Researcher: The target is a bacterial winged helix-turn-helix transcriptional regulator: MALILLCSCIEHPFVNRMKSRRLNKETHTIDSGQGNKDADSFRILQILEEVAEGRPVTQRDLSKKLGIGLGMVNSYLKRLAQQGYIQIGHAGKRRLYYLLTPVGIAEKSLLTYRYIIKSYQVFSDARERIGNFFAELEREGVKSIVLYKATVIAEISLLALQNSSLDLVAIVDDTGAGKRFLGYRIQPVEALQVLSFDKLLITSEDPIEKVSGHLEQYGVKRERLCSLK

The starting minibinder is: MSERERLLMESLIRLFVKAHSKFFSPPTSSPEFLRLVYRILVEFFSKELGFDEEAVREYLRKEFFKELGEEVLEIFSGAD

Modeller: All structures and binding outcomes here are computed, not measured.

Researcher: Would E48R with L49F be predicted to mature affinity?

Modeller: No, predicted affinity erodes. In binder helix 2, Glu48 hydrogen-bonds to target Ser124 and Arg127, while Leu49 rests against target Phe123, Arg127 and Leu159. The variant has no reliable bound structure, so charge repulsion from Arg127 and crowding by the new ring are only possibilities.

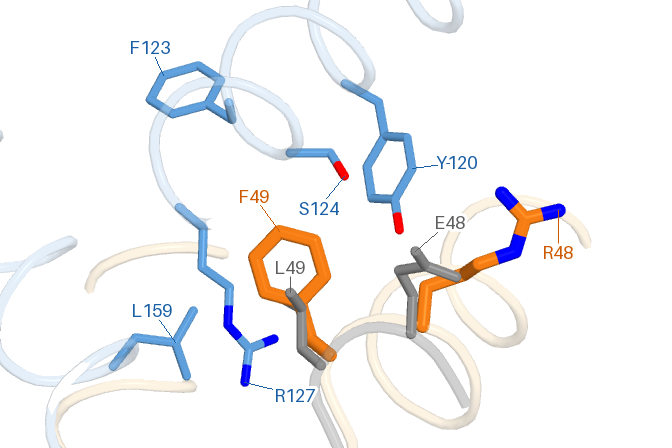
E48R and L49F near target Phe123, Ser124 and Arg127, with old side chains gray, new ones orange and target residues blue. These views use one predicted model apiece and draw its polar contacts as dashes; the text goes by what most predictions agree on, which may be fewer bonds.

Researcher: Which way does modelled affinity move with A19N and H20N?

Modeller: Downward. In helix 1, Ala19 touches target Ala2 and Leu3, and His20 meets target Leu3, Ile4 and Ile116. Polar amides may suit these greasy neighbours poorly, though their placement is uncertain.

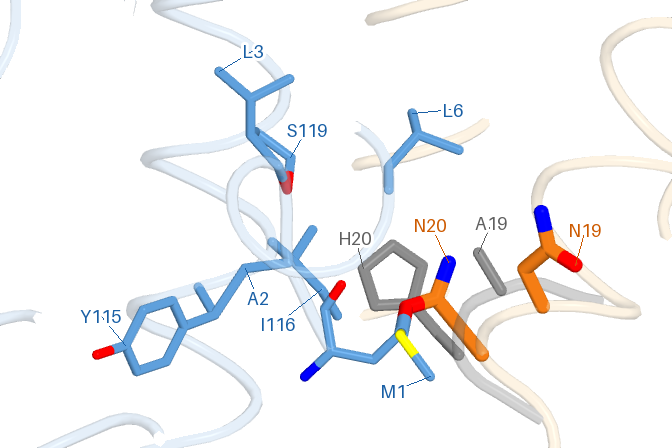
A19N and H20N near target Ala2, Leu3 and Ile116.

Researcher: Do F23R and L49Y weaken or strengthen the predicted grip?

Modeller: They weaken it. Phe23, in helix 1, lies against target Leu45, Glu49 and Thr112, and its backbone hydrogen-bonds to target Lys108. Both edits add polarity where hydrophobic side chains sit, a plausible cost, but the new contacts are unresolved.

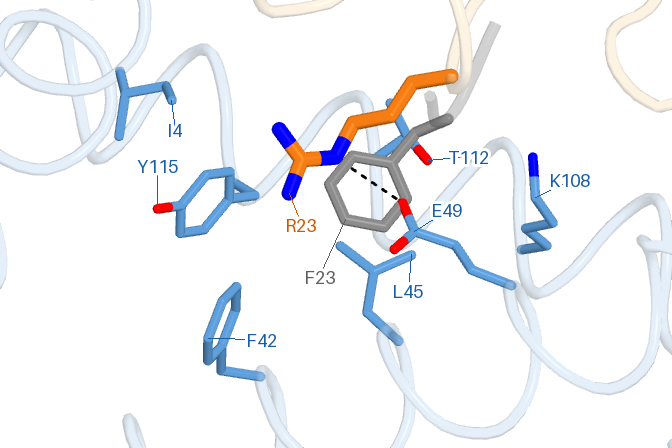
F23R near target Leu45, Glu49 and Thr112.

Researcher: What happens to binding with A19Q?

Modeller: It is predicted to weaken. No dependable arrangement emerges, but this lone edit suggests that the space beside target Ala2 and Leu3 suits a methyl group better than a long amide.

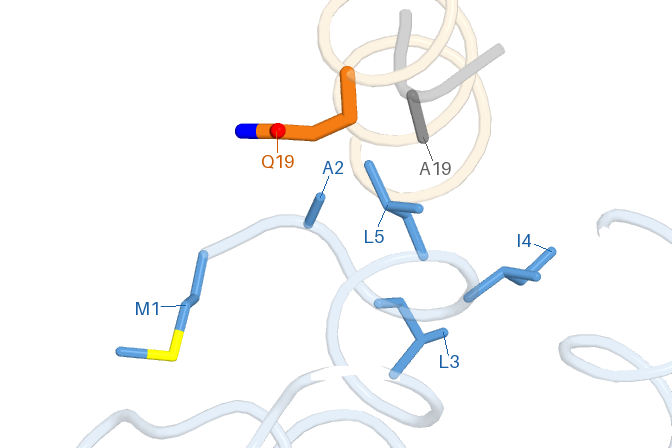
A19Q near target Ala2 and Leu3.

Researcher: Is computed binding increased, decreased or unchanged with F23W?

Modeller: Decreased. Tryptophan cannot be placed with confidence. Its larger ring may not fit between target Leu45 and Thr112, so being aromatic is apparently not enough.

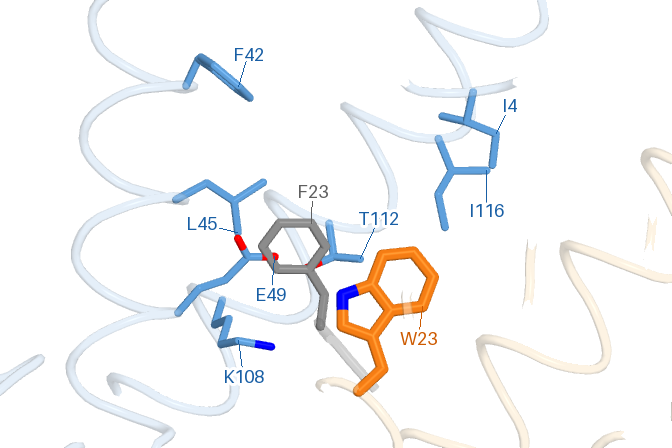
F23W near target Leu45, Glu49 and Thr112.

Researcher: Would F23Q with T28M count as affinity-maturing?

Modeller: No, expected affinity falls. The binder's loop residue Thr28 touches target Ala52 and hydrogen-bonds to Lys108. Methionine lacks its hydroxyl, and glutamine lacks Phe23's ring. Either loss could matter, and the resulting geometry is unclear.

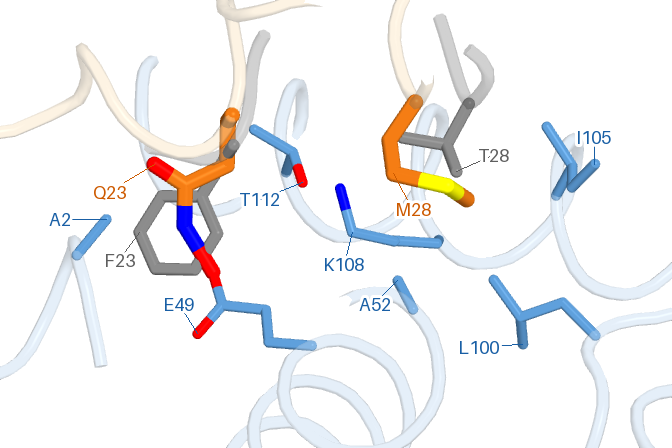
F23Q and T28M near target Glu49, Ala52 and Lys108.

Researcher: Where does affinity go with F44H and E48D?

Modeller: Downward, in the prediction. Phe44, in helix 2, leans on target Tyr120 and Phe123. Histidine is more polar, and aspartate may be too short to reach target Ser124. Without a trustworthy complex, both explanations are tentative.

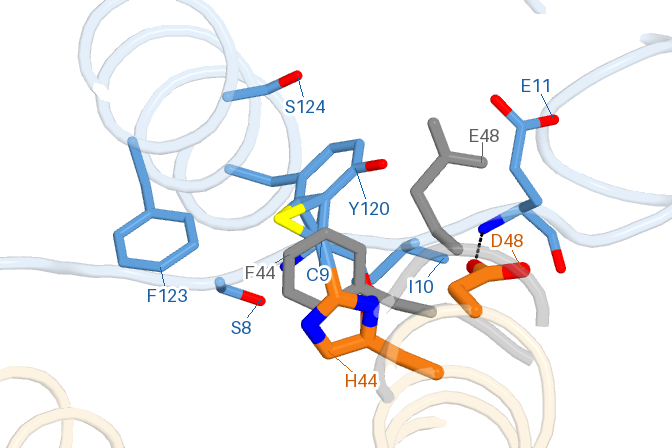
F44H and E48D near target Tyr120, Phe123 and Ser124.

Researcher: Do F16V and A19I loosen or tighten the modelled grip?

Modeller: They loosen it. Both original helix 1 residues touch target Leu3. The new contacts are uncertain, but the edits remove a ring, enlarge a small residue and add beta-branched side chains, which helices tend to disfavor.

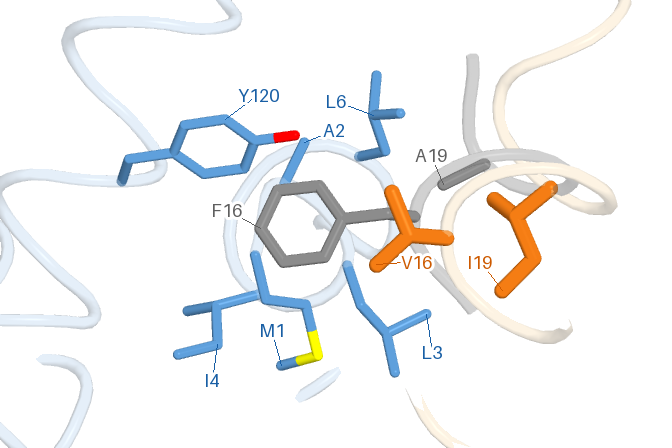
F16V and A19I near target Ala2 and Leu3.

Researcher: What happens if we go with K22Y and F33N?

Modeller: Predicted binding gets weaker. Lys22, in helix 1, only grazes target Glu49, Glu50 and Glu53, whereas Phe33, in helix 2, covers target Ser109, Thr112 and Tyr113. Losing either the complementary charge or the ring could hurt, and no clear structure distinguishes them.

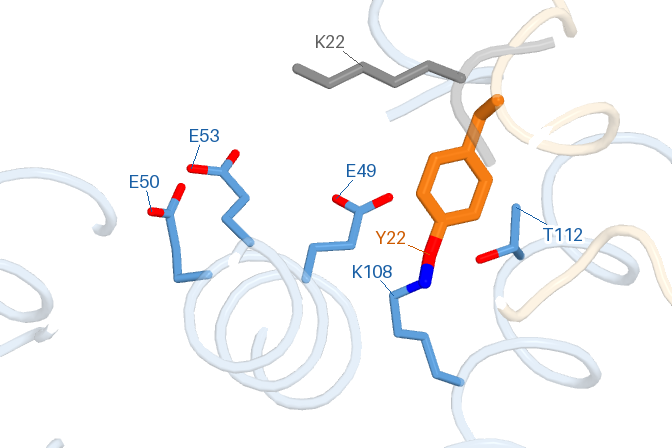
K22Y near target Glu49, Glu50 and Glu53.

Researcher: How would you classify the effect of F23Q alone?

Modeller: Computed binding is decreased, even with Thr28 intact. Glutamine's position is unsettled, but it probably cannot replace the ring's broad contact with target Leu45 and Thr112. The starting sequence remains the best design so far.

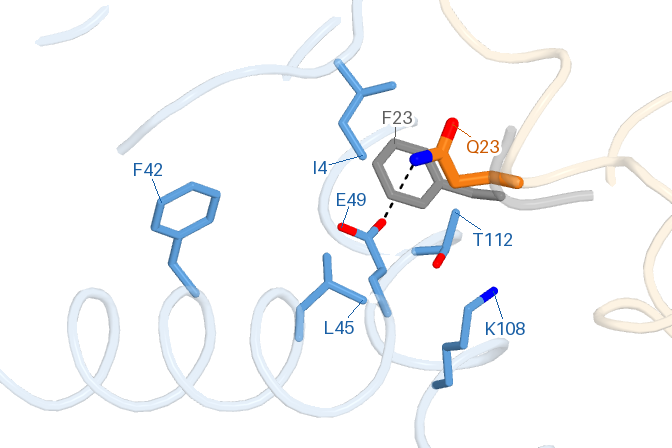
F23Q near target Leu45, Glu49 and Thr112.

Researcher: Would F24L with R61K mature affinity?

Modeller: Yes, predicted affinity rises greatly, and both edits are carried forward. In helix 1, Phe24 touches target Thr112 and Ile116, while leucine keeps only Thr112. Position 61, in helix 3, has no steady target contact either way.

Nearby, binder Phe16 trades target Leu3 for Tyr120, binder His20 trades target Ile4 for Tyr115, and binder Ala19 gains target Leu6. The smaller leucine may let helix 1 settle differently, but neither edit can be credited alone.

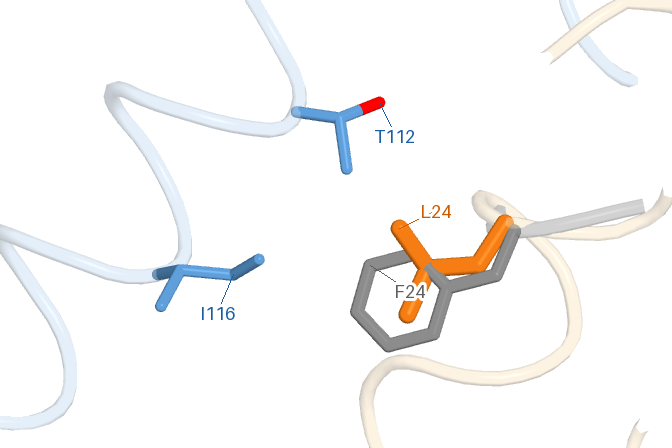
F24L near target Thr112 and Ile116.

Researcher: Which direction does affinity move when L15R is added?

Modeller: Upward, as modelled, making this the best design so far. Leu15, in helix 1, touches target Leu6 and Val152. Arginine lies along target Ile10, Val152 and Glu155 and forms a salt bridge with Glu155. Its long stem seems to preserve packing while its tip pairs with the acid.

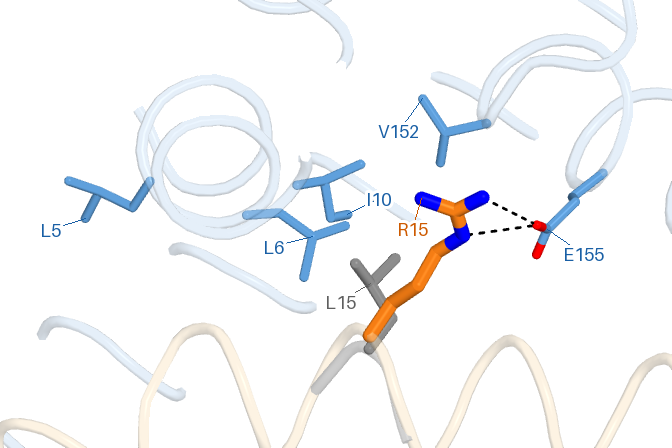
L15R near target Ile10, Val152 and Glu155.

Researcher: Does F23I weaken or strengthen that design's grip?

Modeller: It weakens the predicted grip sharply. Here Phe23 contacts target Phe42, Leu45, Gln46, Glu49, Thr112 and Tyr115. Isoleucine keeps the backbone hydrogen bond to target Lys108 but loses Phe42, Gln46 and Glu49. Alongside the arginine, tryptophan and glutamine variants, this suggests a pocket matched to phenylalanine's size and flat shape.

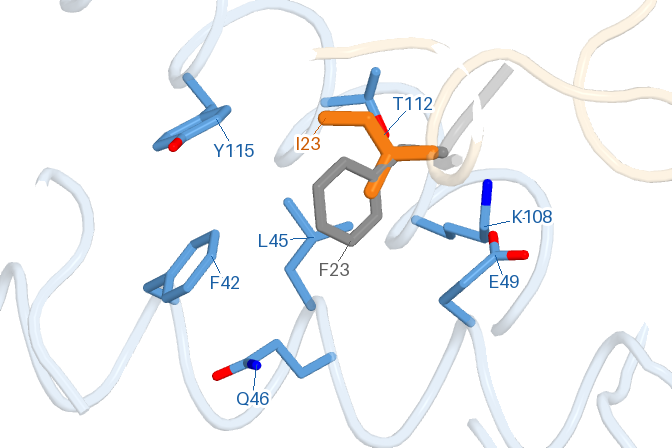
F23I near target Phe42, Leu45, Gln46 and Glu49.

Researcher: What happens to binding with L41S?

Modeller: It is predicted to improve, and the edit is kept. Leu41, in helix 2, merely brushes target Ile116, whereas serine hydrogen-bonds to target Tyr120. Binder His20 and Phe45 also gain contact with that tyrosine, and binder Glu48 forms a salt bridge with target Arg127, though binder Arg15 loses some packing. A small polar residue may let the binder close around Tyr120.

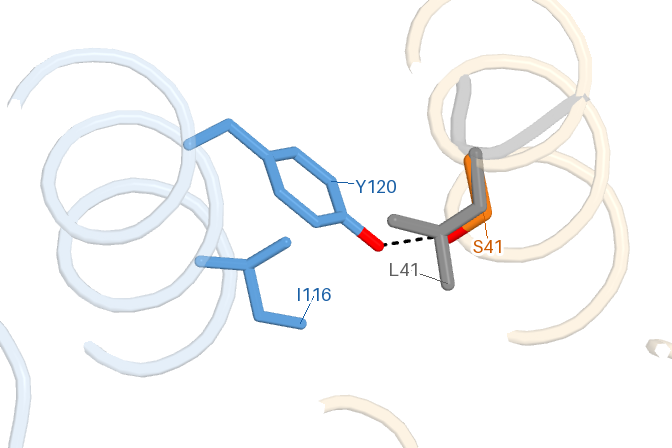
L41S near target Ile116 and Tyr120.

Researcher: With L12G and F44L, is expected binding increased, decreased or unchanged?

Modeller: Greatly decreased. Leu12, in helix 1, sits against target Phe123 and Glu155, while glycine scarcely reaches Glu155. Binder Leu44 retains target Tyr120 but loses Phe123, and binder Phe16 loses target Ser119, Tyr120 and Phe123. The hydrophobic cluster around Phe123 appears to come apart, and glycine may also destabilize the helix. Each edit's share is unknown.

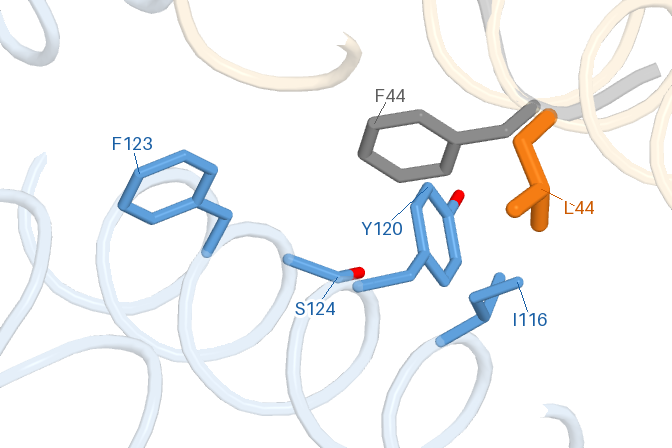
F44L near target Tyr120 and Phe123.

Researcher: Would F51W be considered affinity-maturing?

Modeller: No, predicted affinity stays about flat. Either ring in this binder loop rests on target Leu159, so the extra bulk finds no new partner. Phe51 stays.

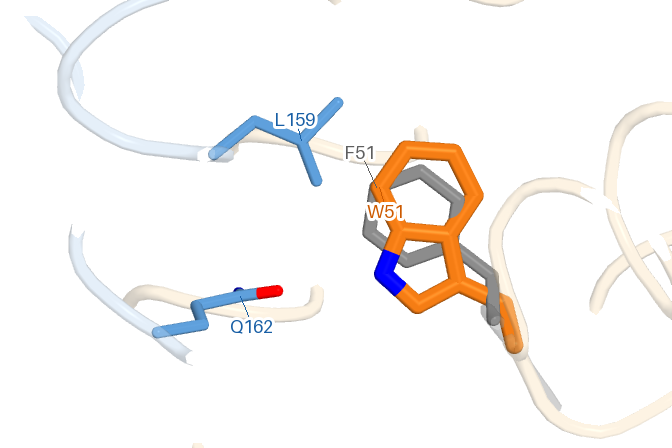
F51W near target Leu159 and Gln162.

Researcher: Which design is best overall?

Modeller: The one carrying L15R, F24L, L41S and R61K, which has a confidently modelled interface and is predicted to bind far better than the start: MSERERLLMESLIRRFVKAHSKFLSPPTSSPEFLRLVYRISVEFFSKELGFDEEAVREYLKKEFFKELGEEVLEIFSGAD

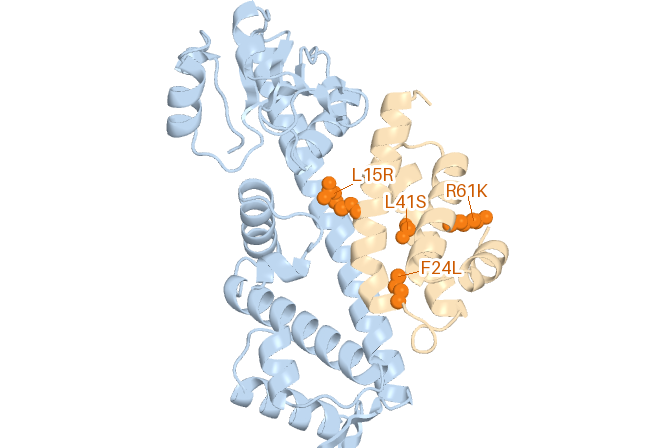
The whole final complex, with the target pale blue, the binder pale orange and side chains that differ from the start as orange spheres.

Researcher: What does this target want from a binder?

Modeller: The predictions favor a closely fitted hydrophobic face. That means phenylalanine at binder position 23, against target Phe42, Leu45 and Tyr115, and binder Leu12, Phe16, Phe44 and Leu49 around target Phe123. Binder Phe33 covers target Tyr113, and leucine at 24 is favored, at least together with Lys61.

They also favor polar side chains with specific partners: binder Arg15 with target Glu155, binder Ser41 with target Tyr120, and binder Glu48 with target Ser124 and Arg127. Binder His20 and Thr28 hydrogen-bond to target Ser119 and Lys108, respectively.

They argue against larger, branched or polar replacements for Phe23, stripping side chains from around target Phe123 and, at least in the starting design, enlarging Ala19. A bigger ring at binder position 51 brings no predicted gain.